User: What is the target, and where is its binding site?

Reply: It is the chaperone modulatory protein CbpM from Rhodospirillales, or possibly one domain of it. The site is helical, mixing hydrophobic side chains with many arginines and some acidic residues.

User: Here is the target: MIGIEVVVGQLSGLTRQDLERWISNQWVRPDIDDGTYVFREIDFARVRLIQELRDELLVNEEALPVVLLLLDQLYDQRRKMRELCDALRRTAPDDLRRKLAQHLVQSAL

And the starting nanobody: QVQLVESGGGLVQPGGSLRLSCAASGFLAFLLEINWVRQPPGKGLEWVSGIDMVYGDTTYADSVEGRFTIIRDNDKKMVYLQMTSLKTEDTAVYYCAREAWYASITGEYDLDVEGQGTQVTVSS

How should I read the comparisons?

Reply: All structures and outcomes come from computational prediction, not from experiment. Replacements are in the nanobody, numbered sequentially rather than by an antibody scheme. Each mutant is built on, and compared with, the best design so far.

User: What do p.Phe30Arg, p.Leu31Trp and p.Glu33Asp do?

Reply: Predicted affinity is lower. Originally, binder Phe30 rests against target Leu49 and Glu52, binder Leu31 makes a backbone hydrogen bond with target Tyr75, and binder Glu33 pairs with target Arg82. The mutant cannot be placed reliably, so the cause is uncertain.

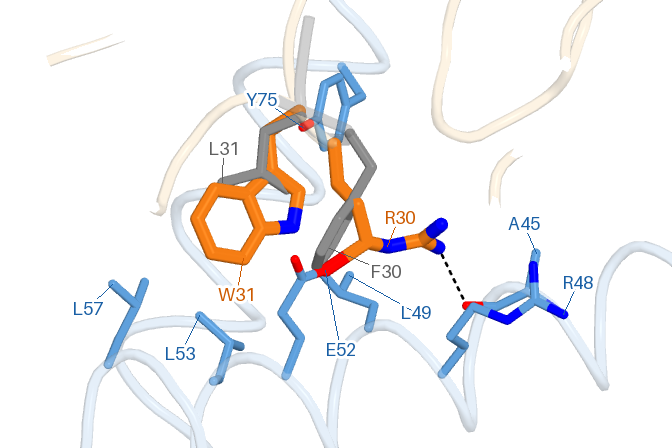
The replacements p.Leu31Trp and p.Phe30Arg, old side chains gray and new orange, with target Leu49, Glu52 and Tyr75 in blue. These views use one predicted model apiece and draw its polar contacts as dashes; the discussion ignores those that don't recur across predictions.

User: And p.Val54Ile, p.Trp101Tyr and p.Ser104Arg?

Reply: This mutant has higher predicted affinity, and all three carry forward. Binder Arg104 keeps serine's backbone hydrogen bond to target Arg89 and adds a salt bridge to Asp86, perhaps offsetting its proximity to positive Arg82. Binder Ile54 still meets target Tyr75, while binder Tyr101 retains target Met81 and Cys85 but loses Leu104. No replacement can be credited alone.

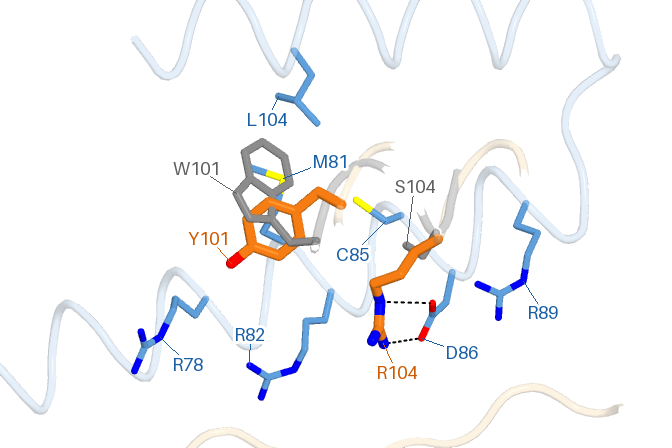
The replacements p.Ser104Arg and p.Trp101Tyr near target Met81, Arg82, Cys85 and Asp86.

User: What about p.Phe27Ser with p.Asp57Gly?

Reply: Predicted affinity is much lower. Binder Ser27 trades packing against target Leu57 for a hydrogen bond to Glu52. Binder Gly57 loses aspartate's hydrogen bond to target Tyr75 and salt bridge to Arg82. Either loss could matter.

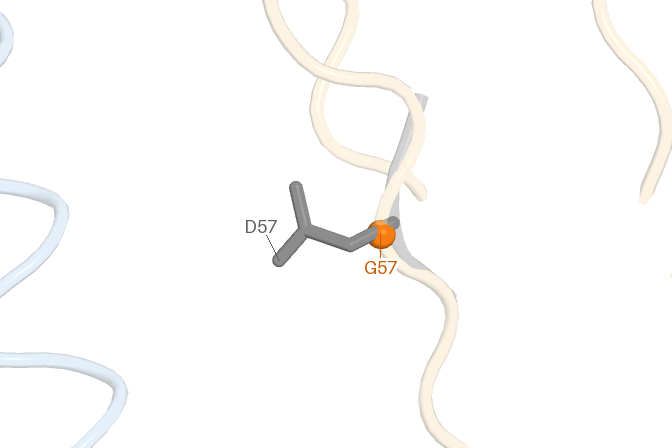
The replacement p.Asp57Gly, with the old binder overlaid on the new pose.

User: How do p.Ile54Val, p.Glu108Tyr and p.Leu111Gly fare?

Reply: They give much lower predicted affinity. Beforehand, binder Ile54 touches target Tyr75, binder Glu108 pairs with target Arg98, and binder Leu111 has no stable partner. Removing the charge may hurt, but the mutant's pose is too uncertain to tell.

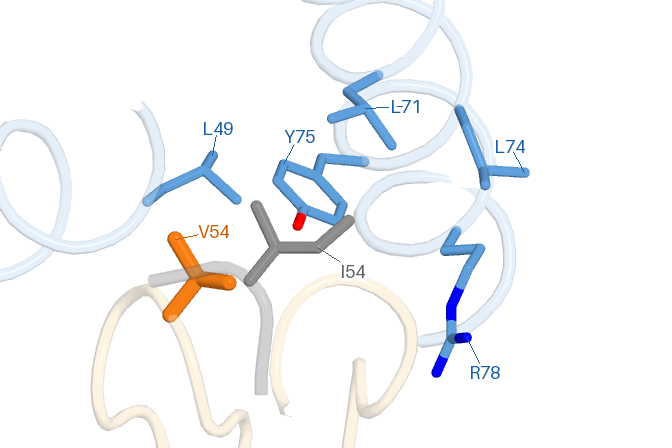
The replacement p.Ile54Val beside target Leu49, Leu74 and Tyr75.

User: What follows from p.Asp57Glu, p.Arg104Ser and p.Glu108Tyr?

Reply: Predicted affinity is far lower. These positions lose their salt bridges to target Arg82, Asp86 and Arg98, respectively. Binder Glu57 keeps its charge yet only grazes target Arg79, suggesting that side-chain length matters too.

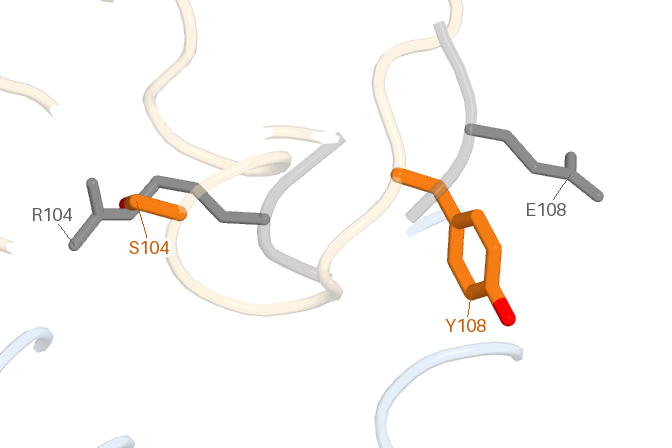
The replacements p.Arg104Ser and p.Glu108Tyr, with the old binder superimposed on the new pose.

User: And p.Phe27Gly, p.Glu33Asp and p.Asp110Phe?

Reply: The result is much lower predicted affinity. Binder Asp33 pairs with target Arg78 as well as Arg82, and binder Phe110 settles against target Val105. However, binder Gly27 loses target Leu57, and binder Asp52 loses its bridge to target Arg78. Such losses apparently outweigh the gains.

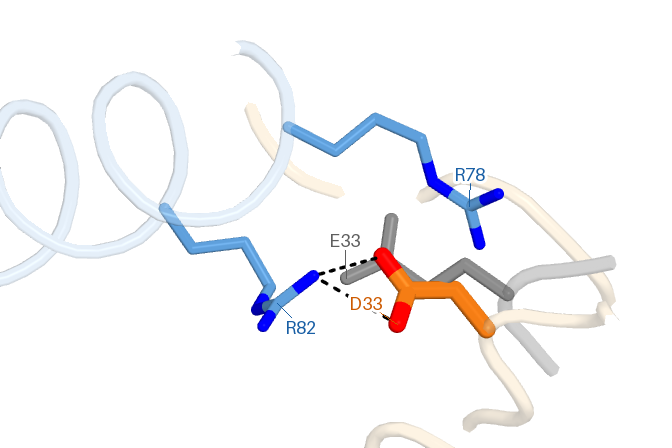
The replacement p.Glu33Asp with target Arg78 and Arg82.

User: What happens with p.Thr106Asp and p.Gly107Asp?

Reply: Predicted affinity is higher, and both are kept. Binder Asp106 preserves threonine's contacts with target Arg97 and Arg98 while forming a salt bridge to Arg97. Binder Asp107 pairs with target Arg89, where glycine had no lasting contact. The acids probably complement this positive patch.

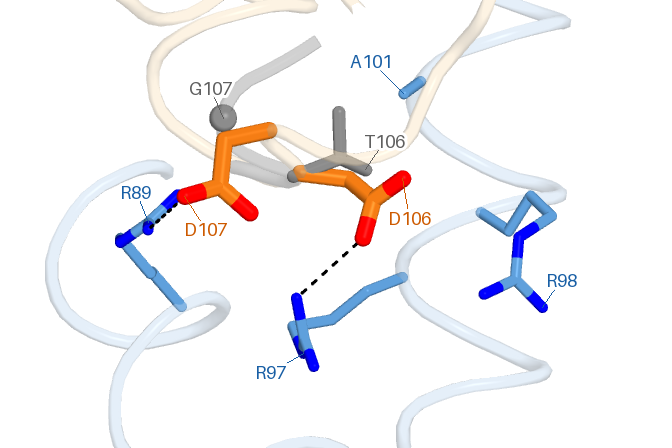
The replacements p.Thr106Asp and p.Gly107Asp near target Arg89, Arg97 and Arg98.

User: What about p.Arg104Asp and p.Leu111Arg?

Reply: Together they leave predicted affinity much lower. Binder Asp104 retains only the backbone hydrogen bond to target Arg89, and nearby target Asp86 may repel it. Binder Arg111 gives up leucine's hydrophobic contact with target Val105.

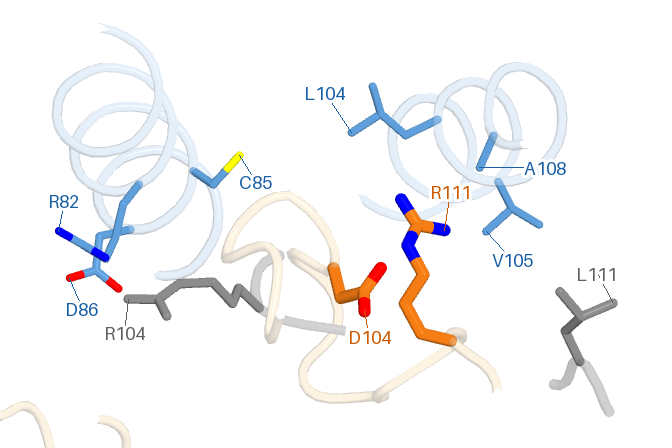
The replacements p.Arg104Asp and p.Leu111Arg with target Arg82, Asp86 and Val105.

User: How about p.Leu28Pro, p.Glu108Ala and p.Leu111Gly?

Reply: Predicted affinity is lower. Binder Pro28 only brushes leucine's former partner, target Leu57, and binder Gly111 loses target Val105. Binder position 108 has no stable contact before or after. Binder Asp52 also loses both salt bridges, so the cost may be indirect.

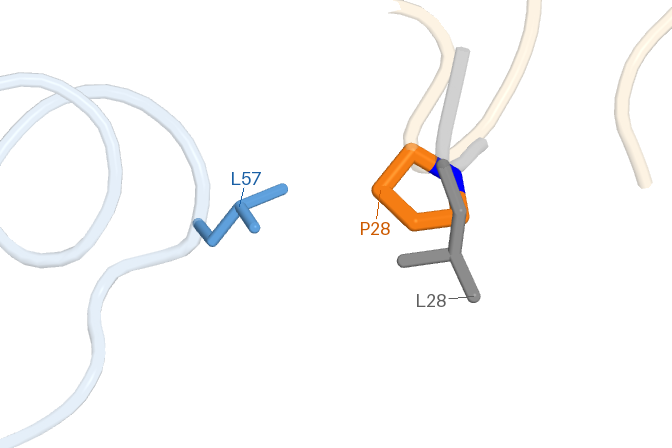
The replacement p.Leu28Pro beside target Leu57.

User: What do p.Leu32Asp and p.Arg104Leu do?

Reply: They lower predicted affinity. Binder Asp32 turns a glancing contact with target Arg78 into a salt bridge, but binder Leu104 keeps only target Cys85. Leucine cannot pair with target Asp86, which plausibly contributes.

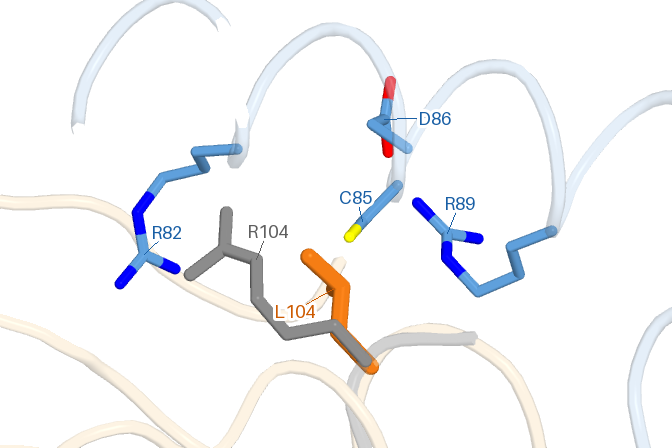
The replacement p.Arg104Leu among target Arg82, Cys85, Asp86 and Arg89.

User: And p.Leu31Val, p.Asp52Leu and p.Asp57Tyr?

Reply: Predicted affinity is far lower. The shorter binder Val31 loses target Leu71 and Arg78. Binder Leu52 lies against target Arg79 and Arg82 but cannot reproduce aspartate's salt bridges to Arg78 and Arg82. Binder Tyr57 loses the hydrogen bond to target Tyr75. This region seems to favor acids over uncharged bulk.

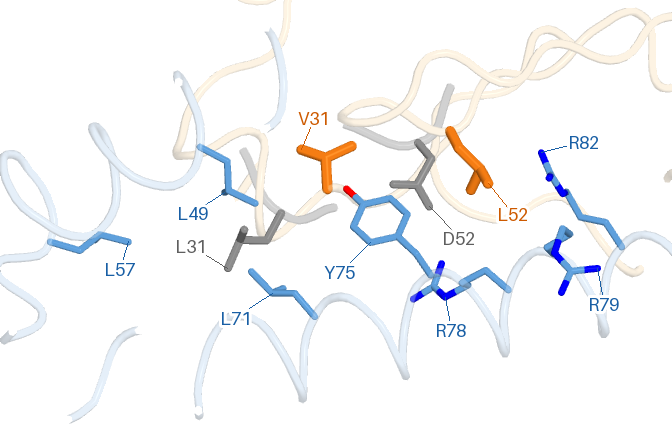
The replacements p.Asp52Leu and p.Leu31Val near target Leu71, Tyr75, Arg78 and Arg82.

User: What comes of p.Thr58Lys, p.Tyr109Ser and p.Leu111Gly?

Reply: Predicted affinity is higher, making this the best design so far. Binder position 58 has no stable partner either way, binder Ser109 loses target Ala101, Gln102 and Val105, and binder Gly111 only skims target Val105. These contacts do not explain the gain. Elsewhere, binder Ile54 reaches target Leu74 and binder Asp57 forms a bridge to target Arg82, which may help.

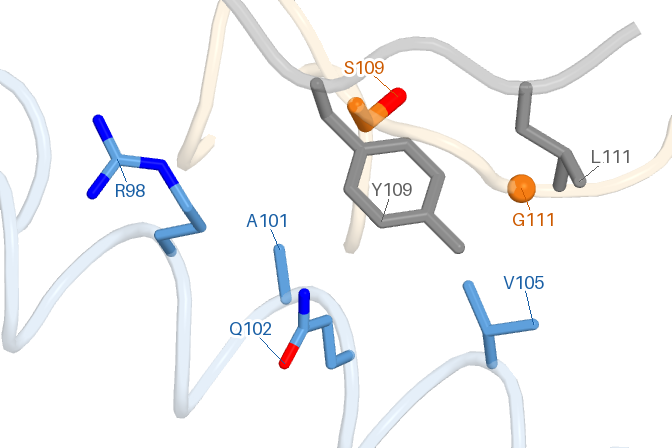
The replacements p.Tyr109Ser and p.Leu111Gly with target Ala101, Gln102 and Val105.

User: How do p.Glu33Asp, p.Ile54Val and p.Tyr101Trp compare?

Reply: Their predicted affinity is much lower. Binder Asp33 bridges to target Arg78 instead of Arg82, binder Val54 loses target Leu74, and binder Asp52 loses its salt bridges. Binder Trp101 keeps tyrosine's partners. Even conservative replacements appear able to disturb the charged network.

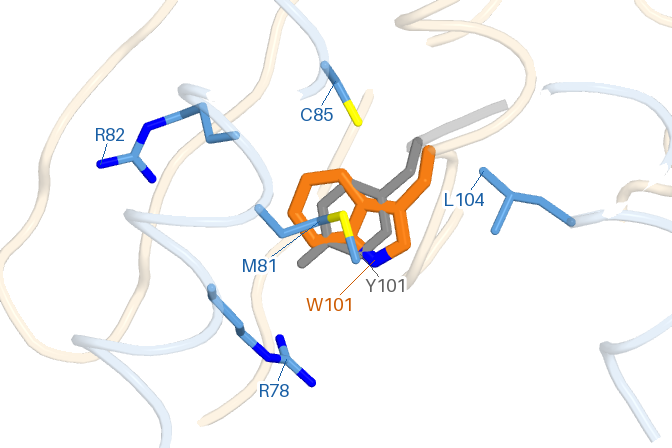
The replacement p.Tyr101Trp near target Met81, Arg82 and Cys85.

User: And p.Tyr101Trp with p.Leu28Tyr?

Reply: Again, predicted affinity is much lower. Binder Tyr28 leaves target Leu57 and scarcely reaches Glu52, while binder Tyr55 loses its hydrogen bond to target Asp72. Binder Trp101 still meets target Met81, Arg82 and Cys85, so its own contacts reveal no penalty.

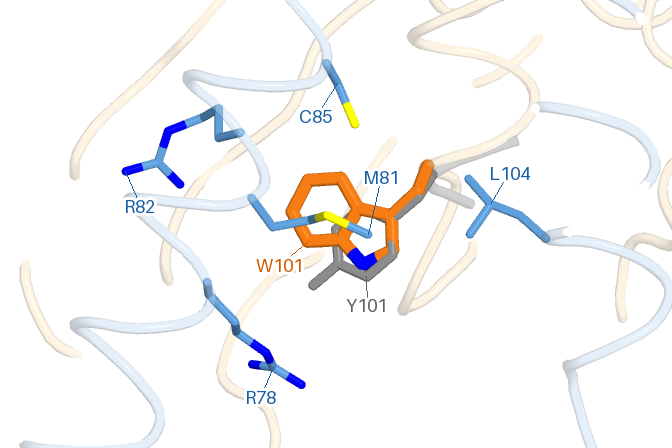
The replacement p.Tyr101Trp with target Arg78, Met81, Cys85 and Leu104.

User: What about p.Ile54Val, p.Tyr101Trp and p.Arg104Ser?

Reply: Restoring these starting residues makes predicted affinity far lower. Binder Val54 exchanges target Leu74 for Leu49, binder Trp101 loses target Arg82, and binder Ser104 lacks the bridge to target Asp86. This supports the earlier trio without separating its members.

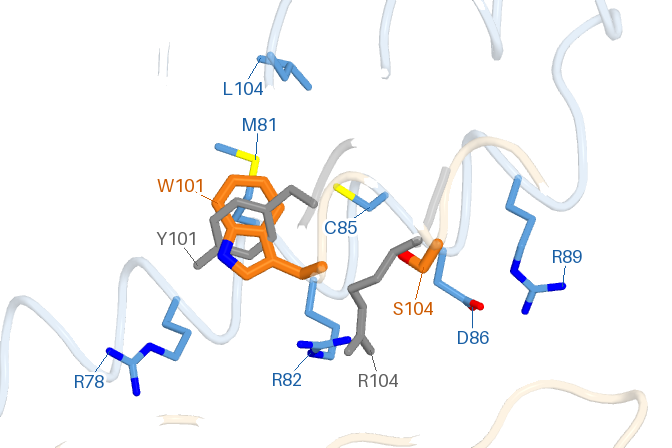
The replacements p.Tyr101Trp and p.Arg104Ser near target Met81, Arg82, Asp86 and Arg89.

User: What happens with p.Ile54Phe, p.Tyr101Asp and p.Asp107Ala?

Reply: Predicted affinity is lower. Binder Phe54 moves from target Leu74 and Tyr75 to Leu49. Binder Asp101 gains a bridge to target Arg78 but loses Met81 and Arg82, and binder Ala107 cannot pair with target Arg89. The new bridge seemingly fails to compensate.

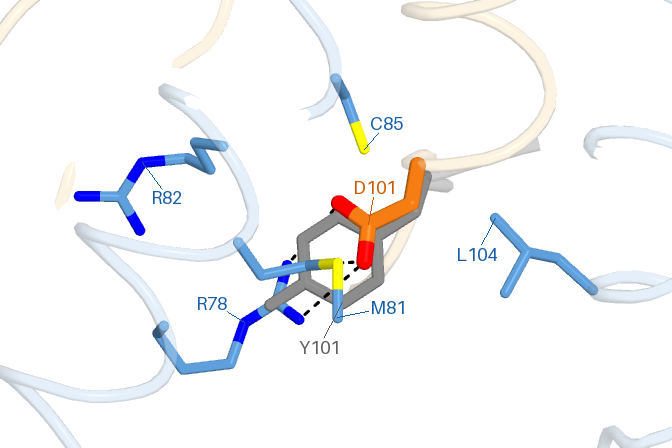
The replacement p.Tyr101Asp beside target Arg78, Met81 and Cys85.

User: And p.Leu28Pro with p.Phe30Leu?

Reply: Predicted affinity is essentially unchanged, and neither is kept. Binder Pro28 maintains contact with target Leu57, while binder Leu30 keeps target Glu52 but loses Leu57. Smaller nonpolar residues seem tolerated in this combination.

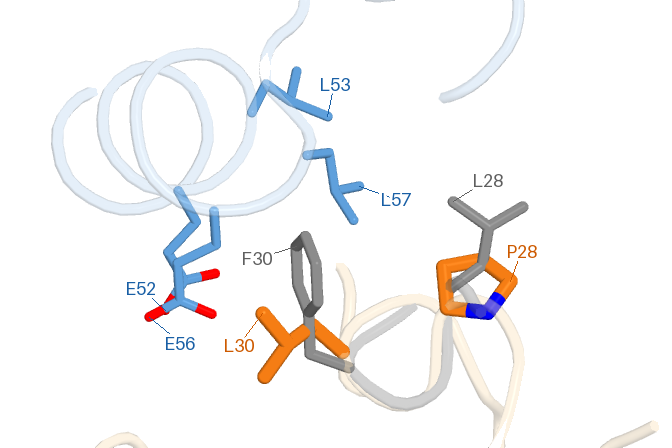
The replacements p.Phe30Leu and p.Leu28Pro near target Glu52 and Leu57.

User: Which design is best overall?

Reply: It combines p.Val54Ile, p.Thr58Lys, p.Trp101Tyr, p.Ser104Arg, p.Thr106Asp, p.Gly107Asp, p.Tyr109Ser and p.Leu111Gly. Its predicted affinity is much higher than the starting nanobody's, and its interface is modelled with confidence.

Its sequence is: QVQLVESGGGLVQPGGSLRLSCAASGFLAFLLEINWVRQPPGKGLEWVSGIDMIYGDKTYADSVEGRFTIIRDNDKKMVYLQMTSLKTEDTAVYYCAREAYYARIDDESDGDVEGQGTQVTVSS

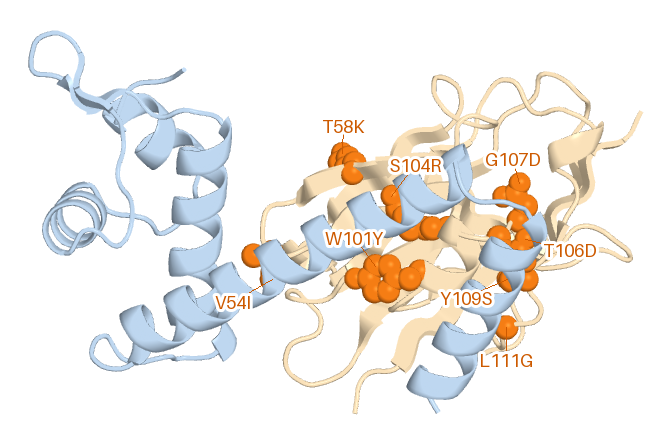
The final complex, target pale blue and binder pale orange, with side chains that differ from the start as orange spheres.

User: What does this target want from a binder?

Reply: The predictions favor acids facing its arginines: binder Glu33, Asp52 and Asp57 around target Arg78 and Arg82, and binder Asp106 and Asp107 at target Arg97 and Arg89. Binder position 104 instead favors arginine, which reaches target Asp86.

They also favor nonpolar packing: binder Phe27, Leu28 and Phe30 on target Leu57, binder Leu31 on target Leu71, binder Ile54 on target Leu74 and Tyr75, and binder Tyr101 on target Met81 and Cys85. Binder Tyr55, never varied, combines packing with hydrogen bonds to target Arg46 and Asp72.

They disfavor mutants that neutralize or resize those acids, remove binder Arg104, shrink Phe27, or restore Val54 or Trp101. Because every mutant combines replacements, these individual preferences remain inferences.